The target was the bacterial enzyme 6-carboxy-5,6,7,8-tetrahydropterin synthase: MDVTKTYEFSAAHRLHAPGLDDAENLRVFGKCNNPAGHGHNYVLEVTVRGPLSVSGEVLPLAELDRIVNAEVVDRWDHRNLNEDLDEFRGVNPTAEEIARVAWGRIAPGVSAASGDAVLHRVKLRETARNHVEYFGEESS

The starting binder was a nanobody, numbered here sequentially along its chain: QVQLVESGGGLVRTGGSLRLSCAASGSTSNIYYWKWYRQAPGLQREWIATITSDGETRYASSVEGRFTGSRENEETVYLYLNNLEPEDTAVYYCEVGFKYRGPSYWGQGTQVTVSS

Predicted structure:
């Protein structure tokens, strides 16, 4: 059984690769390389998968809300991802990397709060036309 | 790499007690949770206990009041099985998970057999 909840937060970021010089960063990232940054209203979908408990739930939604709000939504909202948050230190906060970081912060809490439920998917919508889905990756 | 070894299983009479242990080795820094599961022949695996790194414990209703989890140190947890019943006969597994990295890890299990 899959259960999905949707969350929203607003954050600013800059796309800049330290291994590229300024001209190459501007060429690769364009307007997103602006040193002042820019913002998005992100939509985050979080899907948990597992069997139904005796209460008929995969995971109590209040527990999922607590985890997602504490680890991502309340922490990142109205923040600059590059400047204000340690989890993005050394990370170019593309939509892909933002989704991976969100997964890493949410998944352990889901596993700790549940018997057999796991985080299944993080979907991050950056614009009306851009989204990323991340299903986790197995450690090698 | 992380390896887990469960131990402490055995044959015990109804009403008896055992202490299971789960010991992790390898890259074990920042373990976030330990979980205990069991699987009887022909049945689905059943979650029975969770121990988090902050010491919080949770139990399945089937074992609450009889089983107690505790953490010995950063790499080892115990599960105390008390007032055992024949229905508790199973292979007992532990799982460890880490905050902010990778998939979880599992042991190979330890057999618990409860005779009447």

The site comprised helical residues, including Glu71, Arg105, Pro108 and Ser111 to Ala113, and the loop beginning at Ser114. Initially, the binder's CDR1 lay against Pro108 to Gly115, CDR2 reached Ala112 and Ala113, and CDR3 met Glu71 and Arg105. All structures and outcomes were computed, and none was checked experimentally.

## Variant 1

The binder bearing Tyr33Trp, Phe98Met, Lys99Ser and Tyr100Leu was predicted to stick far worse than the starting parent sequence. No reliable pose emerged. In CDR3, Lys99 had formed a salt bridge with target Glu71, and Tyr100 had hydrogen-bonded to Glu71 and Arg105. Serine lacks the charge and leucine the polar group, although either aromatic replacement at 33 or 98 could also have contributed.

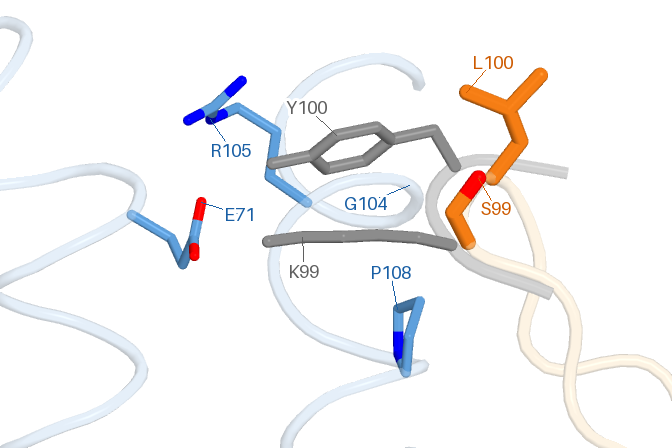
Tyr100Leu and Lys99Ser, overlaid on the parent pose near target Glu71, Arg105 and Pro108, with old side chains gray, new ones orange and target residues blue. Here and below, any dashes link polar atoms that lie close in one sampled model; the text counts only contacts that most of the models share.

## Variant 2

Given Phe98Trp and Tyr100Leu, predicted binding dropped sharply. The binder could not be placed confidently. Leucine again removed the side-chain hydrogen bonds at position 100, a plausible shared cause, while tryptophan added bulk where Phe98 had only grazed target Pro108.

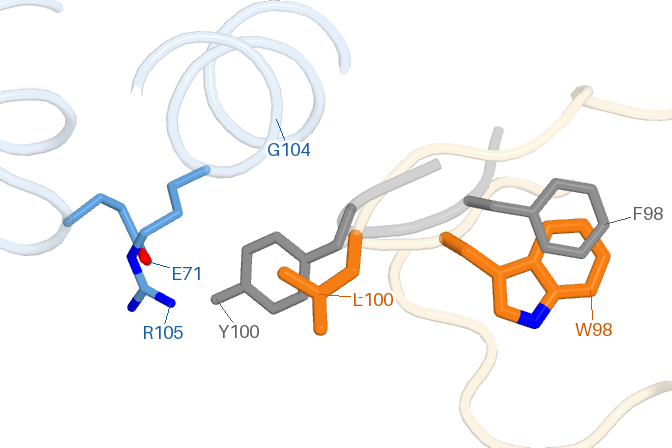
Tyr100Leu and Phe98Trp beside target Glu71, Gly104 and Arg105.

## Variant 3

With Thr52Val and Lys99Ile, the nanobody was expected to bind less strongly. Its pose was uncertain. Thr52 in CDR2 had only brushed target Ala112, so putting a hydrophobic residue in place of the lysine beside acidic Glu71 seemed the likelier liability.

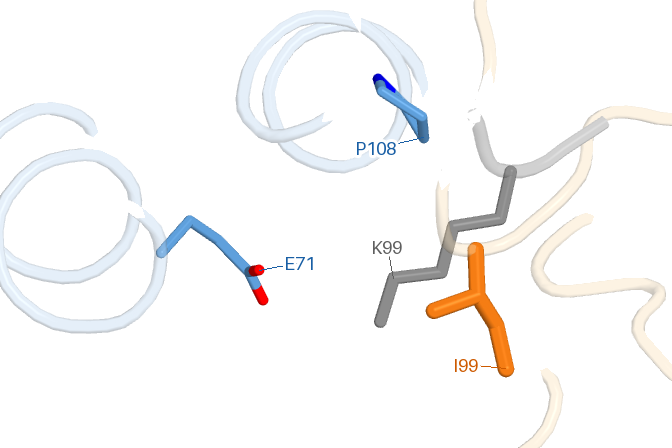
Lys99Ile near target Glu71 and Pro108.

## Variant 4

The binder bearing Lys99Arg and Tyr100His was predicted to stick better, and became the parent sequence. Arg99 made no persistent contact, so the salt bridge was dispensable here, though the positive charge remained. His100, a smaller polar ring, kept the hydrogen bond to target Glu71 and the packing on Arg105, losing the hydrogen bond to the latter. Binder Tyr33 gained packing on Pro108, suggesting a better seating on the helix.

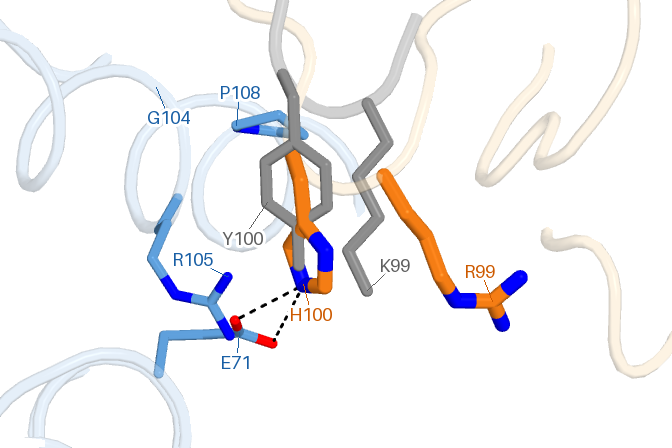
Tyr100His and Lys99Arg near target Glu71, Arg105 and Pro108.

## Variant 5

Given Tyr32Glu and Ser104Val, modelled binding fell. In CDR1, Glu32 still packed on target Pro108 and Ala112 but lost Gly109, and its charge probably suited this nonpolar patch poorly. Val104 in CDR3 merely grazed target Ser139. Binder Arg101 gained a backbone hydrogen bond with target Gly104, while binder Lys35 lost its bond to Ser114.

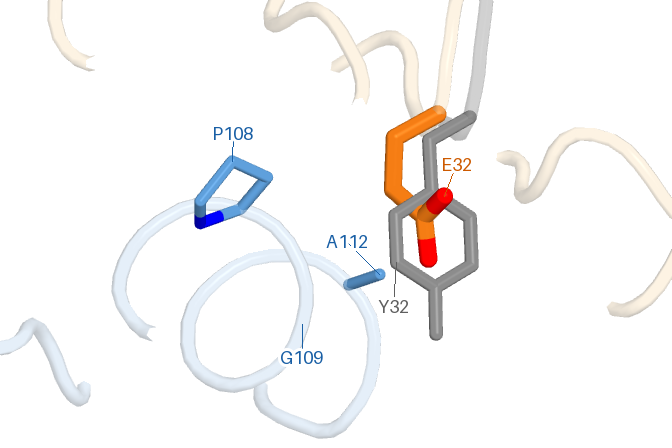
Tyr32Glu against target Pro108, Gly109 and Ala112.

## Variant 6

Edited by Tyr33Phe, Thr52Leu, His100Gln and Ser104Asn, the nanobody was expected to bind far less strongly. No dependable pose was found. Tyr33, which had covered target Pro108, Ser111 and Ala112, lost its hydroxyl, position 52 grew beside Ala112, and position 100 lost the ring that lay on Arg105. These effects could not be separated.

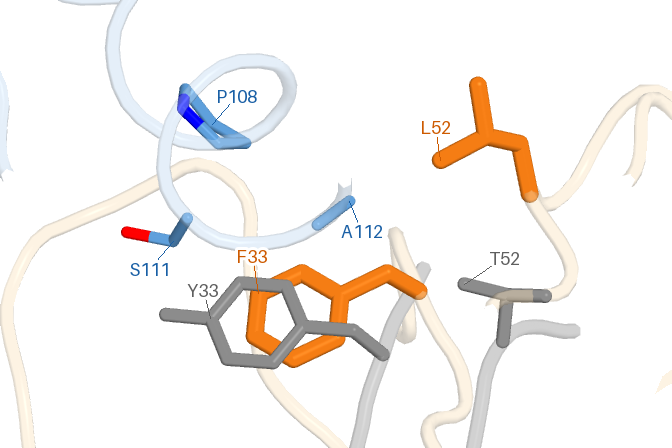
Tyr33Phe and Thr52Leu near target Pro108, Ser111 and Ala112.

## Variant 7

The binder bearing Tyr32Asp, Thr50Gly, Phe98Ile and Arg101Thr was predicted to stick far worse. Its placement was unresolved. Of the replaced residues, only Tyr32 had packed substantially on the target. Aspartate, like glutamate earlier, may have been unwelcome beside Pro108 and Ala112.

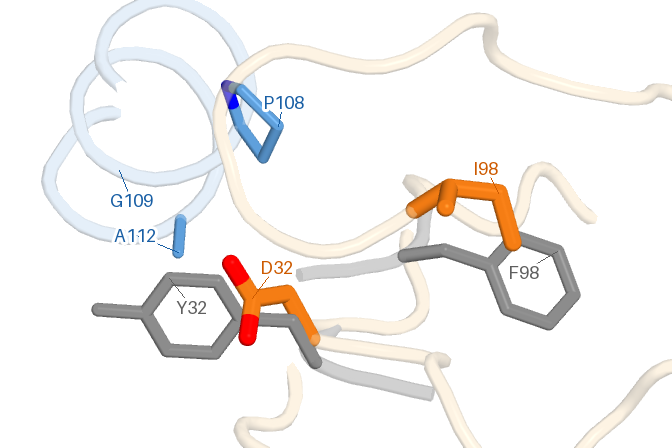
Tyr32Asp and Phe98Ile, overlaid on the parent pose near target Pro108, Gly109 and Ala112.

## Variant 8

Given Arg58Ile and Ser104Asp, computed binding dropped steeply. No convincing pose remained. Arg58 in CDR2 had packed on target Ala113 and hydrogen-bonded to its backbone. Carbonyls at the end of a helix welcome a positively charged donor, which isoleucine cannot supply. Ser104 had made no lasting contact, but the new charge there may also have mattered.

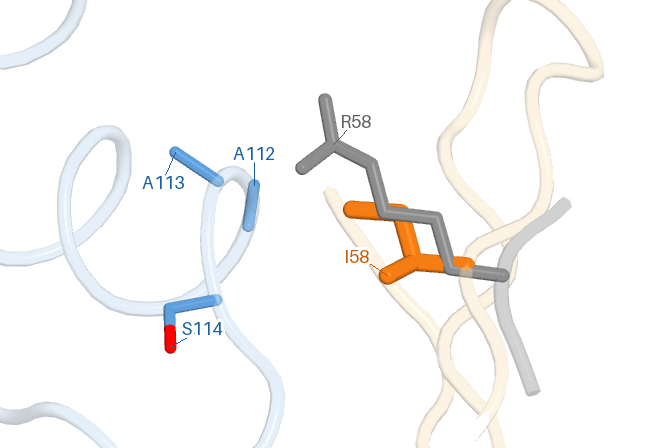
Arg58Ile near target Ala112, Ala113 and Ser114.

## Variant 9

With Arg101Gln and Pro103Arg, the nanobody was expected to bind more strongly, and both CDR3 replacements were carried forward. Whereas Arg101 had only skimmed target Gly104 and Pro108, Gln101 formed a backbone-to-backbone hydrogen bond with Gly104. Arg103 added a hydrogen bond to the target's terminal Ser140. Binder Lys35 shifted its packing from Ser111 to Gly115, and Tyr32 lost Gly109. The new backbone bond probably reflected loop positioning, since arginine had also made it in variant 5.

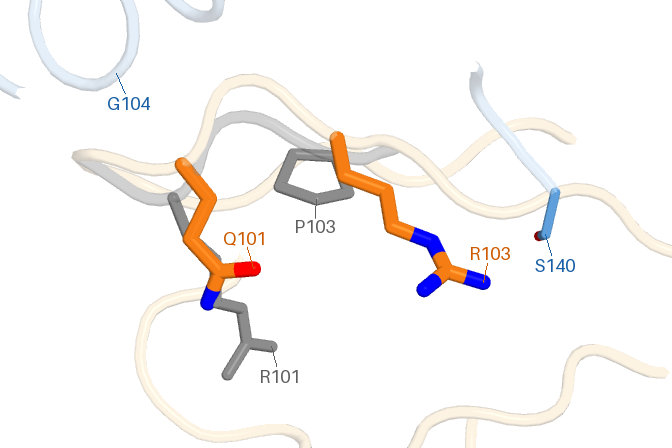
Arg101Gln and Pro103Arg with target Gly104 and Ser140.

## Variant 10

The binder bearing Tyr32Gly and Thr50His was predicted to stick far worse than the new parent sequence. It had no reliable pose. Glycine removed the side chain covering target Pro108 and Ala112, while histidine may have crowded the spot in CDR2 where Thr50 had lightly touched Ala112.

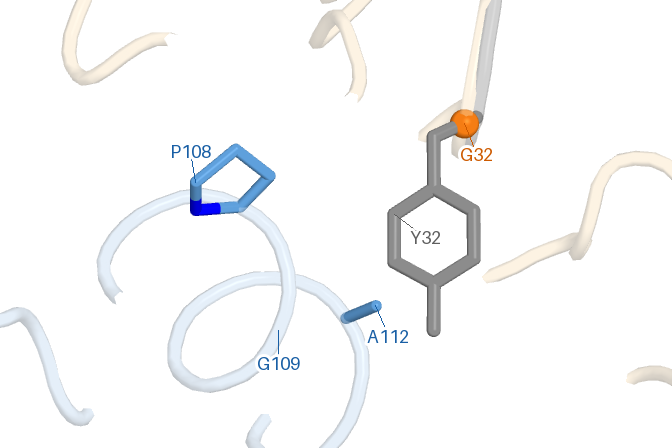
Tyr32Gly, overlaid on the parent pose near target Pro108, Gly109 and Ala112.

## Variant 11

Given Tyr32Val, Glu56Lys, Phe98Leu and Tyr105Trp, predicted binding rose, and this variant became the parent sequence. Val32 gave up target Ala112 but kept a nonpolar contact with Pro108, so a ring was unnecessary there. Leu98 grazed Pro108 as before, and neither Lys56 in CDR2 nor Trp105 in CDR3 made steady contact.

Elsewhere on the binder, Thr50 gained a hydrogen bond to the target's Ser114 backbone as Lys35 lost its own. Lys35 moved its packing from Gly115 back to Ser111, and framework Trp47 gained packing on Asp116. No single replacement could be credited.

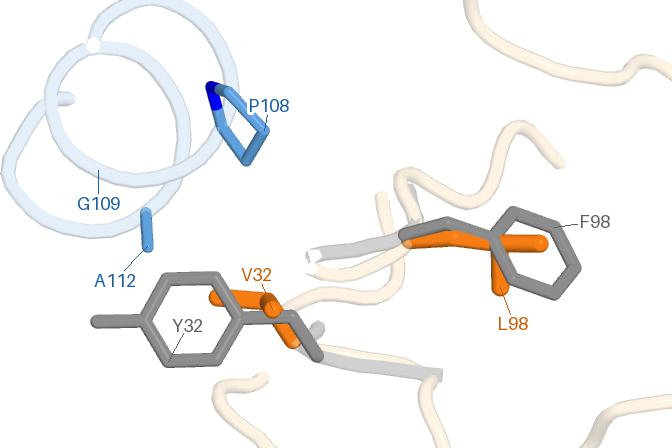
Tyr32Val and Phe98Leu near target Pro108, Gly109 and Ala112.

## Variant 12

Edited by His100Trp and Ser104His, the nanobody was expected to bind far less strongly. Yet Trp100 retained the hydrogen bond to target Glu71 and the packing on Arg105, and His104 gained both kinds of contact with Ser139. The contacts did not explain the decline.

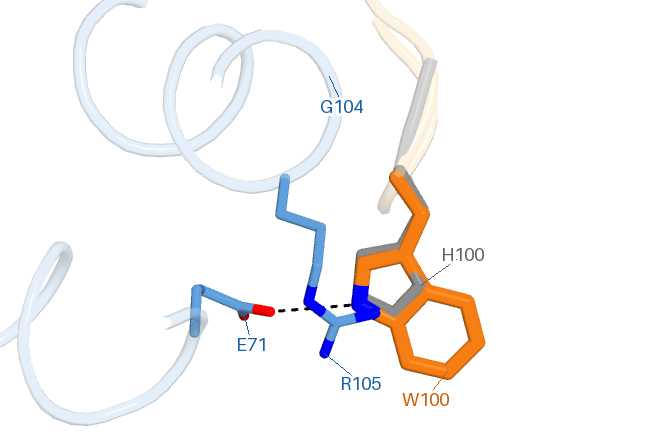
His100Trp beside target Glu71, Gly104 and Arg105.

## Variant 13

The binder bearing Tyr33Arg, Leu98Pro, Gln101Arg and Ser104Lys was predicted to stick far worse. No trustworthy pose emerged. Arg33 replaced the ring on target Pro108, Ser111 and Ala112 with a charged chain. Proline may also have distorted CDR3, whose backbone had bonded to target Gly104.

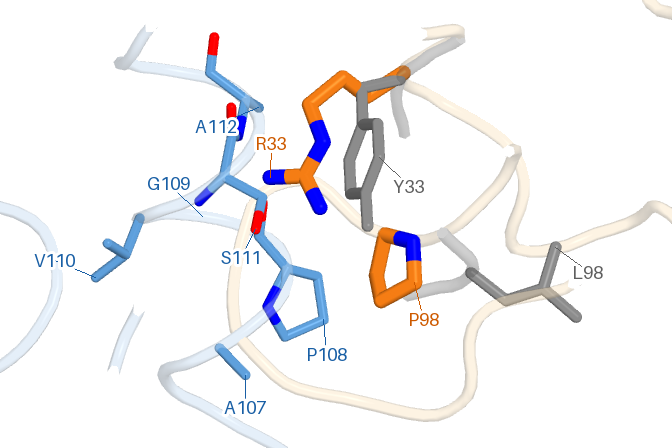
Tyr33Arg and Leu98Pro, overlaid on the parent pose along target Ala107 to Ala112.

## Variant 14

Given Thr52Gly and Arg58Lys, modelled binding stayed about level, and the parent sequence was retained. Gly52 lost the packing on target Ala112. Lys58 preserved the hydrogen bond to the Ala113 backbone and packed on Ser114, suggesting that either long, basic side chain could serve.

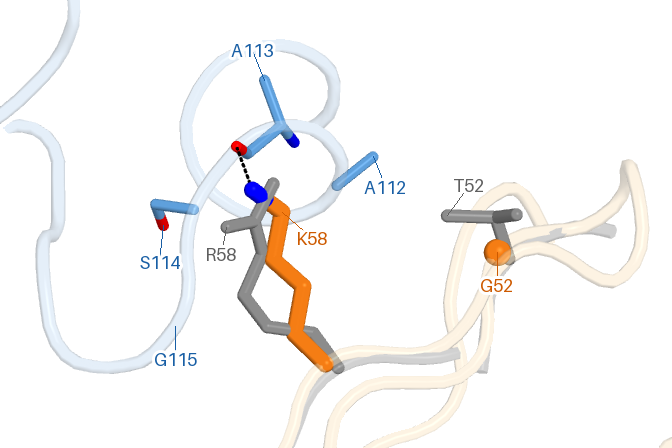
Arg58Lys and Thr52Gly near target Ala112 to Gly115.

## Variant 15

With Thr52Gly and Thr57Ile in CDR2, the nanobody was expected to bind about as strongly, and neither replacement was kept. Gly52 only brushed target Ala112, and position 57 still made no steady contact. Binder Trp47 and Thr50 gained hydrogen bonds to the Gly115 backbone without evident benefit.

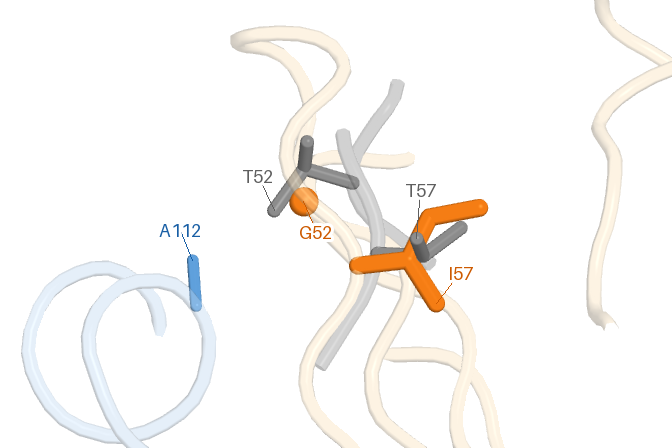
Thr52Gly and Thr57Ile near target Ala112.

## The resulting design and the target's preferences

The best design was variant 11, which incorporated the replacements of variants 4 and 9: QVQLVESGGGLVRTGGSLRLSCAASGSTSNIVYWKWYRQAPGLQREWIATITSDGKTRYASSVEGRFTGSRENEETVYLYLNNLEPEDTAVYYCEVGLRHQGRSWWGQGTQVTVSS

It was predicted to bind far better than the starting nanobody, with moderate confidence in the interface.

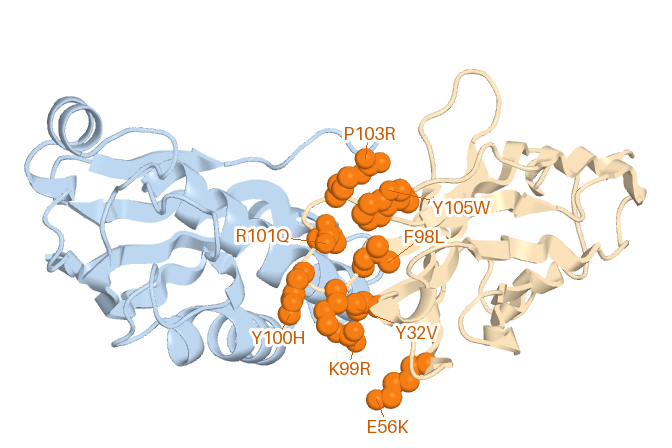
The final complex, with the target pale blue, the binder pale orange and side chains differing from the start as orange spheres.

The predictions favored uncharged cover for target Pro108, Ser111 and Ala112, supplied by valine at binder position 32 and tyrosine at 33. They favored hydrogen-bond donors for the target backbone from Ser111 to Gly115: Lys35, Thr50, and arginine or lysine at 58, with Trp47 packing on the loop. In CDR3, they favored His100 against Glu71 and Arg105, with the backbone of positions 101 and 102 bonding to target Gly104 and Trp103. Positions 52 and 57 tolerated some change.

Predicted binding was poorer in variants with acids or glycine at 32, any replacement at 33 or 104, isoleucine at 58, a neutral residue at 99, or leucine, glutamine or tryptophan at 100. Each of these came with other replacements, so they mark choices to avoid provisionally.